# Changing a minibinder against ArsN2

The target is the arsenic resistance N-acetyltransferase ArsN2 from Lysobacter capsici.

Target sequence: MLRPHVQNRAHPASGQHPVRKATRRGEHRRRRKARLVVAAANIRPAAATESVAIRELLASAGLPVDDLDTSAIEWWVADRAGELAGVVGLERHGQAGLLRSLAVNDRIRGGGLGKRLVERIELRARAQGLSQLALLTQTASDFFSRLGYERVERQTIPAAVRDSAQFRSICPASAACMRKYLSGFEGN

Starting binder: ELEIVLQFFRIEEGDDTRYFLYVEFRYRRRGDDGDSRRSRYYTKSFFFEVSKGAVERILRALARLLQ

The two are predicted to dock like this:
């Protein structure tokens, strides 16, 4: 698989840009037929001060919040102009990671904010030397399949991950169990 | 009718920061003749890494466009 686009790094713009074009020439101009939507997102580690906002976002998405204080979760967020538009968590369990608590509450359609957050967790997991990511999902198995996750039986997941609160009790037994193996660095 | 969605992503990666641009073009015909099943639209999108300088140039160009 080819990764054709590698460029110099650049700082993202603010996401509060006006989206309408104004035309002032000669009053003979027709109104703009095209609509322009401009937005920005900062995908970053969560700040320690954001724990309440993360809990609120998860609760509004109907996701579990009972173990947030007792599980060792590394949080990544998508920030649009100071508001959280998305969140995802990573738990490390030996050589495997548990991807959890992916929630997006994004006013801007398109761009795949959920996909961006998952890819960021995968990059983090690879940087930590993890060999695989596992997850449980009731409603998003097609989404994760398109990202290269495969449905598997829970028993094939490493015991360290199966001992997590998510696997032991929080997620219902009917939730699909999915896994993606992480190679070293790849240009897939 | 054309809609352009432009999203800038700033992604932190350890001590580094990477920038990406998502561009989506949406073409659709307005169906105001009472035949809603005749609505058609096409989308094409691109996602690529950009430099900080490219982000700044694009923002400057957008600022001119909105004047």
């Amino acid at each position: 698989m080819l990764r054709p686009h590698v460029q110099n790094r650049a700082h993202p713009a603010s996401g509060q840009h006006p989206v309408r074009k104004a035309t002032r020439r000669g009053e003979h101009r027709r109104r703009r037929k095209a609509r322009l939507v401009v937005a920005a997102a900062n995908i970053r580690p969560a700040a320690a001060t954001e724990s309440v906002a993360i809990r609120e976002l998860l609760a509004s998405a109907g996701l579990p919040v009972d173990d947030l204080d007792t599980s060792a979760i590394e949080w990544w967020v998508a920030d649009r102009a100071g508001e959280l538009a998305g969140v995802v968590g990573l738990e490390r369990h030996g050589q495997a990671g548990l991807l959890r608590s992916l929630a997006v509450n994004d006013r801007i359609r398109g761009g795949g904010l959920g996909k961006r957050l998952v890819e960021r967790i995968e990059l983090r997991a690879r940087a930590q030397g993890l060999s695989q990511l596992a997850l449980l999902t009731q409603t998003a198995s097609d989404f994760f399949s398109r990202l290269g996750y495969e449905r598997v039986e829970r028993q094939t997941i490493p015991a360290a991950v199966r001992d997590s609160a998510q696997f032991r009790s929080i997620c219902p037994a009917s939730a699909a169990c999915m896994r993606k193996y992480l190679s070293g660095f790849e240009g897939n | 009718e054309l809609e352009i969605v432009l999203q800038f992503f700033r992604i932190e990666e350890g001590d580094d920061t990477r920038y990406f641009l998502y561009v989506e073009f949406r073409y659709r015909r307005r169906g105001d003749d009472g035949d809603s099943r005749r609505s058609r639209y096409y989308t094409k999108s691109f996602f690529f890494e950009v430099s900080k300088g490219a982000v700044e140039r694009i923002l400057r160009a957008l600022a001119r466009l909105l004047q």

Every structure here is computed, and every binding outcome is inferred from those models rather than measured.

## 1. Q7S + K52E

Gln7, in the binder's first strand, hydrogen-bonds to the target's Arg80 and Gly110 backbone and rests against Ile108. The binder's helical Lys52 makes no lasting contact. What follows from changing both?

Prediction: The effect is negative, and the starting design remains the incumbent. The binder shifts, and Ser7 only grazes the target's Ala39 and Gly111. Serine is probably too short to reach glutamine's partners, though the charge reversal at 52 may contribute.

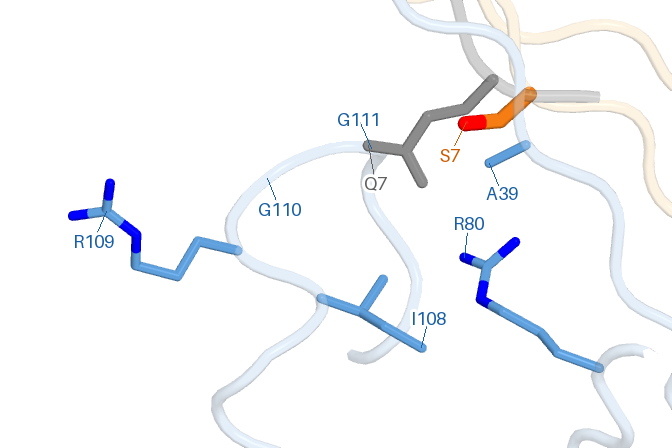
Q7S near the target's Arg80, Ile108 and Gly110, with the old side chain gray, the new one orange and target residues blue. Each close-up shows one of several predicted models, with close polar atoms joined by dashes; the description keeps to bonds found in a majority of the models.

## 2. R30P

Arg30 lies in a binder loop, without a regular target partner. Does a rigid proline matter here?

Prediction: Binding is essentially unchanged, so the incumbent stays. Although the binder moves, Pro30 also remains off the interface.

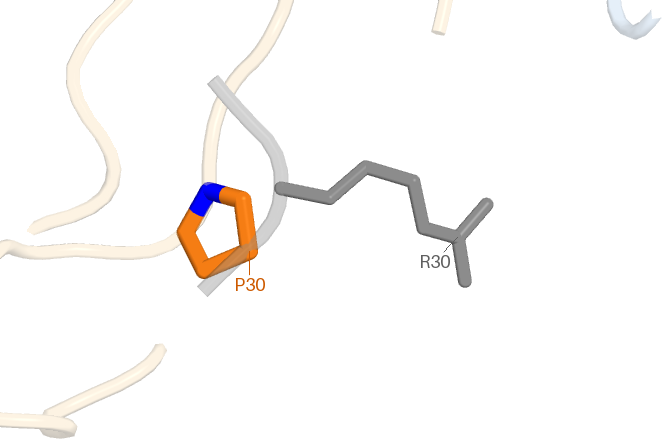
R30P, with no target residue close enough to draw.

## 3. Y22N

Tyr22, in the binder's second strand, lies against the target's Gly110 and Gly111 and hydrogen-bonds to the Gly111 backbone. How does the smaller asparagine fare?

Prediction: Binding is stronger, and this variant becomes the incumbent. Asn22 holds no target contact, so its own interactions do not explain the gain. The binder resettles, with its Glu3 now against the target's Val37. Removing the ring may let it sit more comfortably beside the glycine loop.

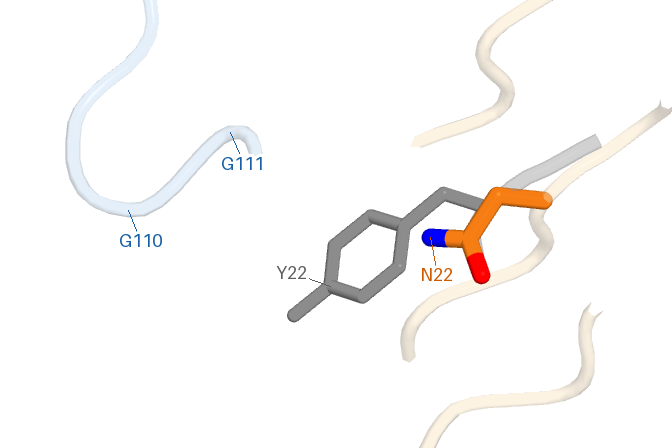
Y22N beside the target's Gly110 and Gly111.

## 4. Y27L + Y42R

The binder's Tyr27 and Tyr42, in its second and third strands, have no persistent target contacts. What does replacing both rings do?

Prediction: The effect is neutral, and neither change is kept. Leu27 and Arg42 likewise stay unengaged.

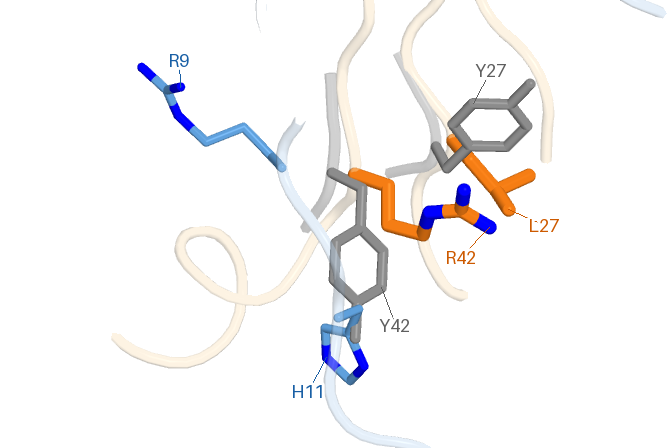
Y27L + Y42R near the target's Arg9 and His11, with the old binder overlaid on the new pose.

## 5. R26L + R64E

In the incumbent's second strand, Arg26 hydrogen-bonds to the backbone of the target's Arg109 and Gly110. The binder's helical Arg64 has no regular partner. What happens without these arginines?

Prediction: Weaker binding results, and the incumbent stands. The binder moves, and neither new residue engages the target. Leucine's side chain cannot donate hydrogen bonds to the loop, a plausible cause, but R64E is not tested separately.

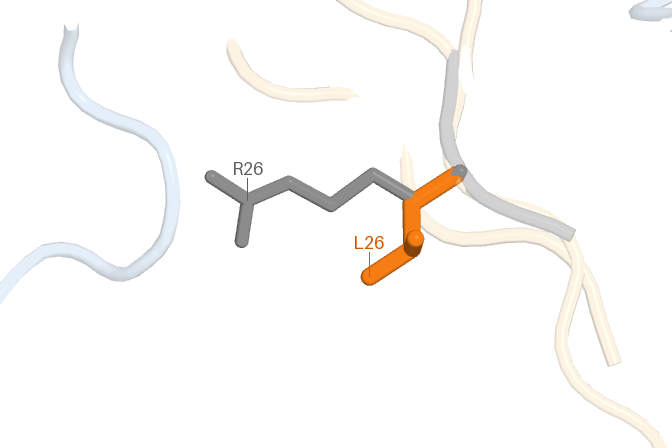
R26L, with the old binder overlaid on the new pose and no target residue close enough to draw.

## 6. E3I + E13D

In the binder's first strand, Glu3 forms a salt bridge with the target's Arg35 and also touches Val37, while Glu13 rests against Arg120. How much do these glutamates matter?

Prediction: The net effect is negligible, and both changes are dropped. In a shifted arrangement, Ile3 still lies against Arg35 and Asp13 meets the target's Leu123. The salt bridge appears dispensable, at least in this combination.

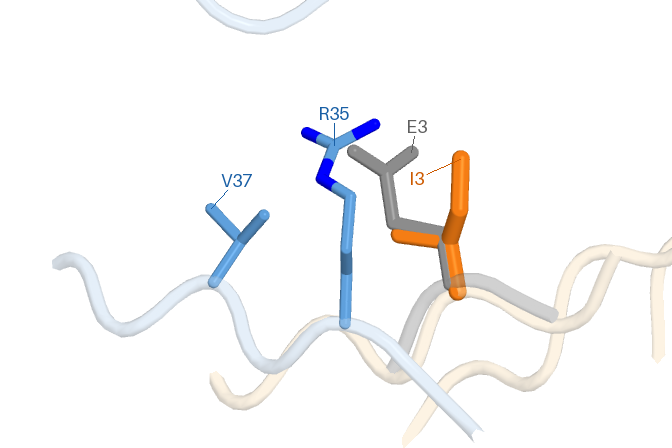
E3I by the target's Arg35 and Val37, with the old binder overlaid on the new pose.

## 7. F20I + F47D

The binder's Phe20, in the second strand, has no lasting target contact. Its Phe47, in the third, leans on the target's helical Arg116. What comes of exchanging these rings?

Prediction: The effect is positive, and both changes join Y22N in the incumbent. Asp47 forms a salt bridge with Arg116, which Ile20 lightly brushes. A carboxylate may suit this arginine better than a ring does, although the two changes cannot be credited separately.

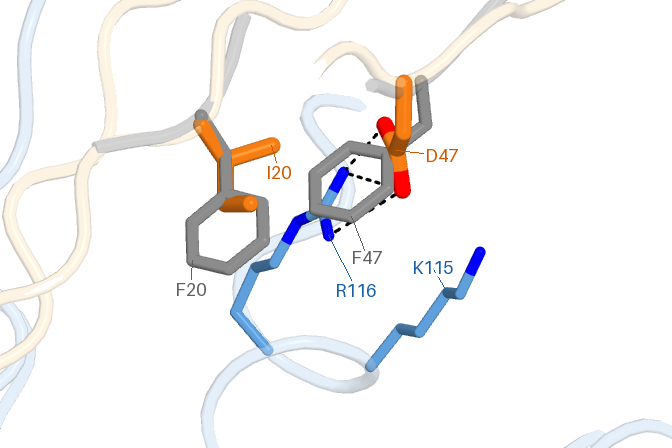
F20I + F47D beside the target's Lys115 and Arg116.

## 8. Y42R + L66A

The binder's Tyr42 has no regular partner, whereas Leu66, near the end of its helix, touches the target's Leu36. How does this pair of changes fare?

Prediction: Binding holds level, and the incumbent is retained. Neither Arg42 nor Ala66 keeps a target contact, suggesting that the leucine pairing is peripheral.

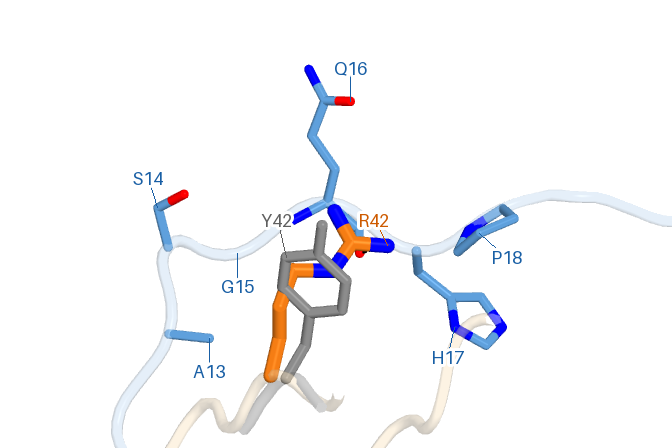
Y42R near target residues Ala13 to Pro18, with the old binder overlaid on the new pose.

## 9. L62A + L65A

In the binder's helix, Leu62 sits against the target's Val38, while Leu65 has no sustained target contact. What does shortening both do?

Prediction: Binding is weaker, so both leucines stay. The binder repositions, Ala62 scarcely reaches Val38, and Ala65 remains unengaged. Lost hydrophobic cover over Val38 may be responsible, or poorer packing within the binder itself.

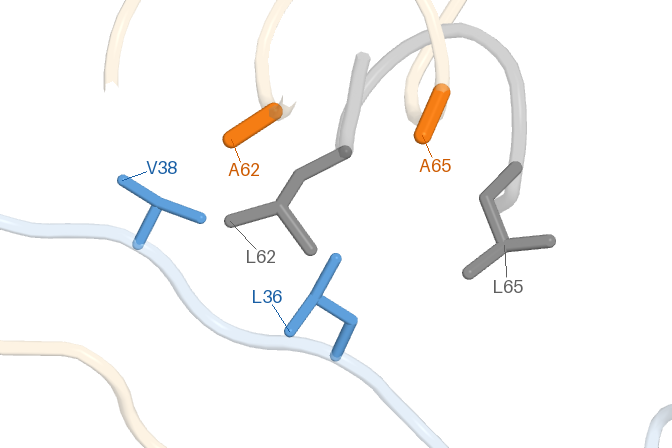
L62A + L65A near the target's Leu36 and Val38.

## 10. F9I

Phe9, in the binder's first strand, contacts the target's Ala41 and Arg116. How does a branched aliphatic side chain compare?

Prediction: The effect is about nil, and Phe9 stays. Ile9 touches Ile43 and Arg116 on the target, while the binder's Gln7 and Arg26 rearrange or lose some loop hydrogen bonds. This site seems to accept either hydrophobic shape.

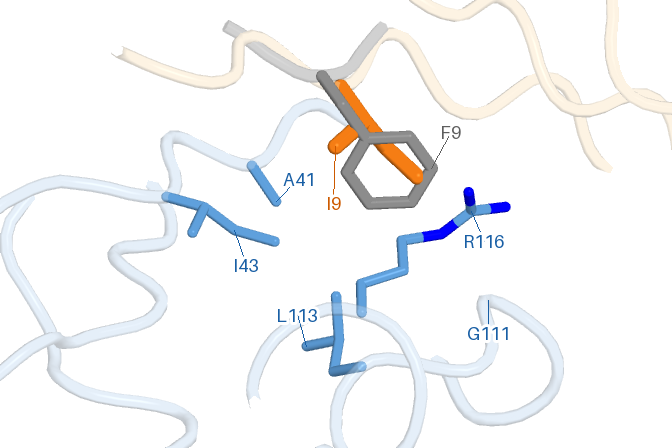
F9I among the target's Ala41, Ile43, Leu113 and Arg116.

## 11. E1D

The binder's first residue, Glu1, only skims the target's Lys33. Does a shorter acid make a difference?

Prediction: Binding is much the same, and the change is set aside. Asp1 loses that faint contact, which probably contributes little.

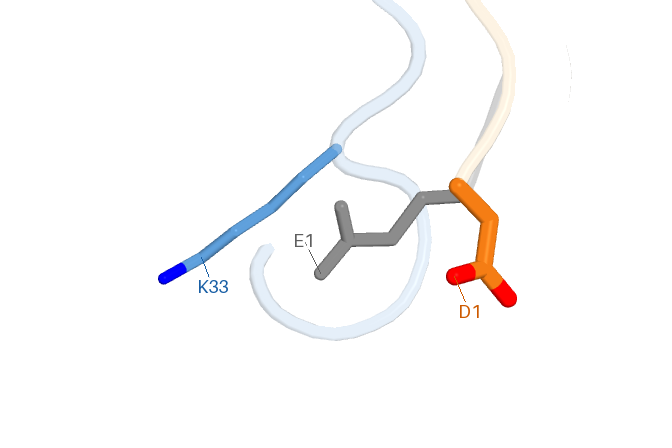
E1D near the target's Lys33.

## 12. Y42R

The binder's Tyr42 still lacks a consistent target partner. What does arginine do there by itself?

Prediction: The effect is neutral, leaving the incumbent in place. Arg42 finds no partner either. As the binder shifts, its Glu12 gains contact with the target's Pro45 and its Glu13 leaves Arg120, apparently at no net cost.

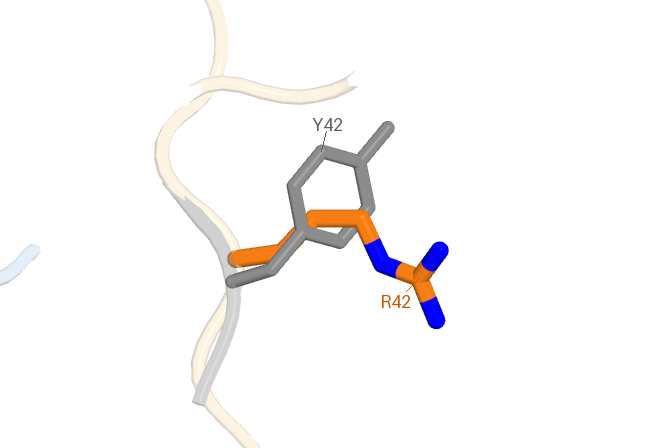
Y42R, with no target residue close enough to draw.

## 13. R30P + Y42R

Neither the binder's loop residue Arg30 nor its strand residue Tyr42 holds on to the target. What happens when their changes are combined?

Prediction: Binding again stays level, and nothing is carried forward. Both replacements remain off the interface, consistent with their separate results.

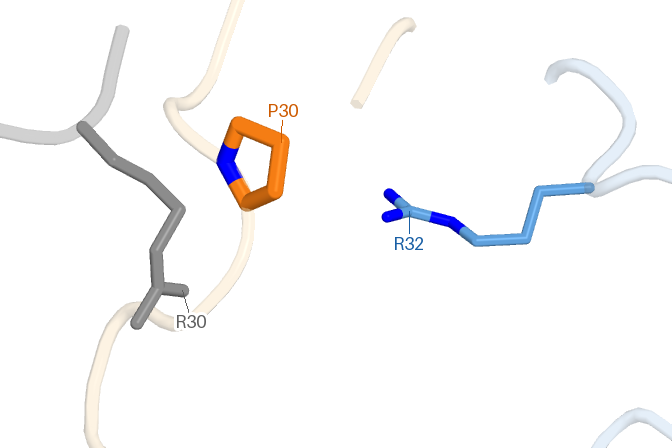
R30P near the target's Arg32, with the old binder overlaid on the new pose.

## 14. Q7S + L66A

The binder's Gln7 now hydrogen-bonds to the target's Arg80 and Gly111 backbone, and its Leu66 touches Leu36. What is the effect of shortening both?

Prediction: It is negative, and the incumbent remains. Ser7 merely brushes the target's Ala39 and Gly111, and Ala66 loses Leu36. The binder moves, and a new salt bridge from its Asp47 to the target's Lys115 does not make up the difference. Both variants containing Q7S lose ground, which points toward glutamine's hydrogen bonds.

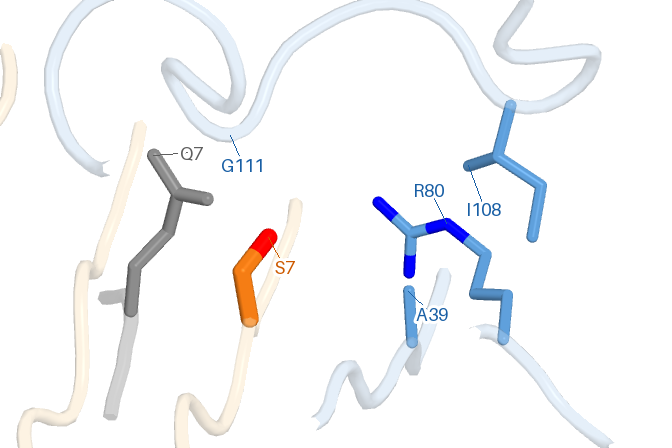
Q7S among the target's Ala39, Arg80, Ile108 and Gly111.

## 15. L66A

The binder's Leu66 rests on the target's Leu36. What does alanine do here when Gln7 is intact?

Prediction: Binding is effectively unchanged, and Leu66 is kept. Ala66 gives up the contact without evident penalty, making Q7S the likely source of the loss in variant 14.

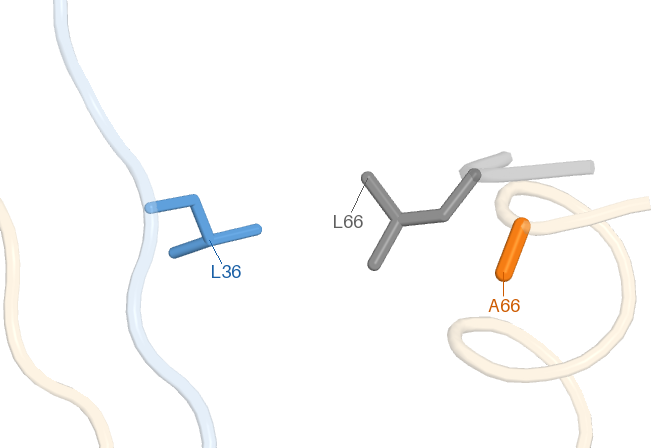
L66A beside the target's Leu36.

## 16. R38N

Arg38 occupies a binder loop and has no lasting target contact. Does removing its charge matter?

Prediction: There is no appreciable effect, so the incumbent continues. Asn38 is equally unengaged, and the charge seems unimportant to this interface.

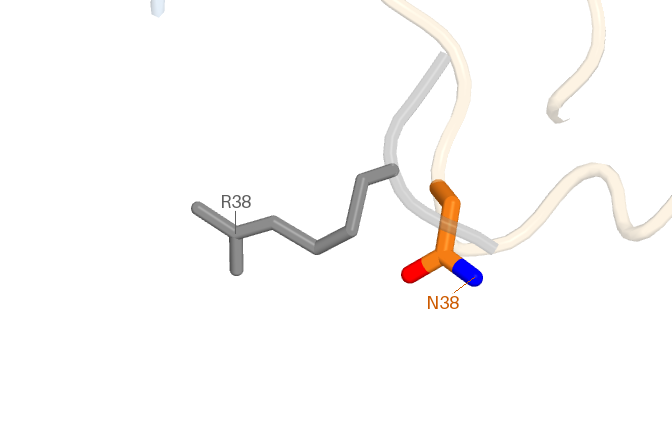
R38N, with the old binder overlaid on the new pose and no target residue close enough to draw.

## 17. L6E

Leu6, midway along the binder's first strand, nestles against the target's Leu36 and Val38, while its backbone hydrogen-bonds to Val37 and Ala39. How does glutamate fare here?

Prediction: Binding is far weaker, and the change is rejected. No reliable bound arrangement emerges, so new contacts cannot be assigned. Placing a charge against this hydrophobic patch probably costs enough to disrupt the strand pairing.

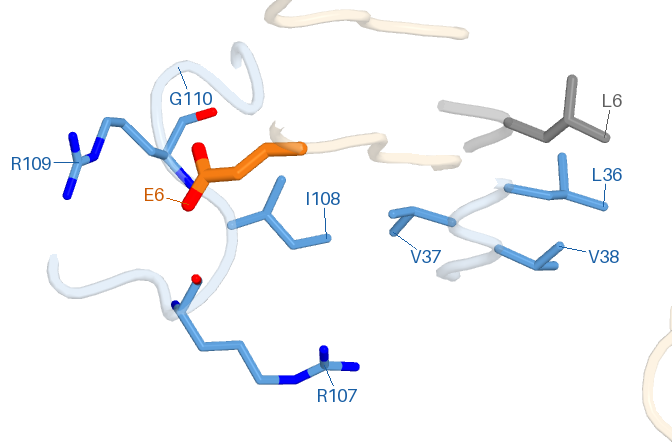
L6E near the target's Leu36, Val37 and Val38, with the variant overlaid on the earlier design's pose.

## What the predictions favor

The best design is variant 7, carrying F20I + Y22N + F47D. Its predicted binding is far stronger than that of the start, and its interface is modelled with confidence.

Final binder: ELEIVLQFFRIEEGDDTRYILNVEFRYRRRGDDGDSRRSRYYTKSFDFEVSKGAVERILRALARLLQ

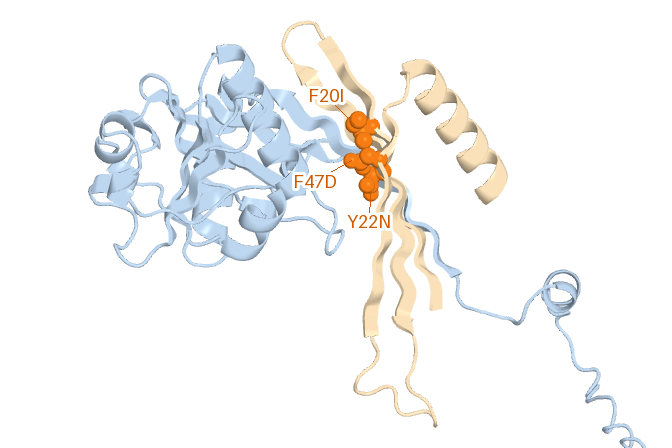
The final complex, with the target pale blue, the binder pale orange and side chains that differ from the start as orange spheres.

The predictions favor a binder whose residues 2 to 12 pair, backbone to backbone, with the target strand from Arg35 to Ile43. Hydrophobic side chains cover the target's Leu36 and Val38, notably the binder's Leu6 and probably Leu62. The binder's Ile4, Phe8 and Ile11 add nonpolar contacts along the strand but are untested, and position 9 accepts phenylalanine or isoleucine.

Near the target's Arg80 and its loop from Arg109 to Gly111, the models favor long hydrogen-bond donors at binder positions 7 and, less certainly, 26, with asparagine preferred to tyrosine at 22. The target's Arg116 appears well served by Asp47, introduced together with Ile20.

Above all, the predictions argue against glutamate at binder position 6. They also discourage serine at 7, shortening Leu62 and Leu65 together, and combining R26L with R64E.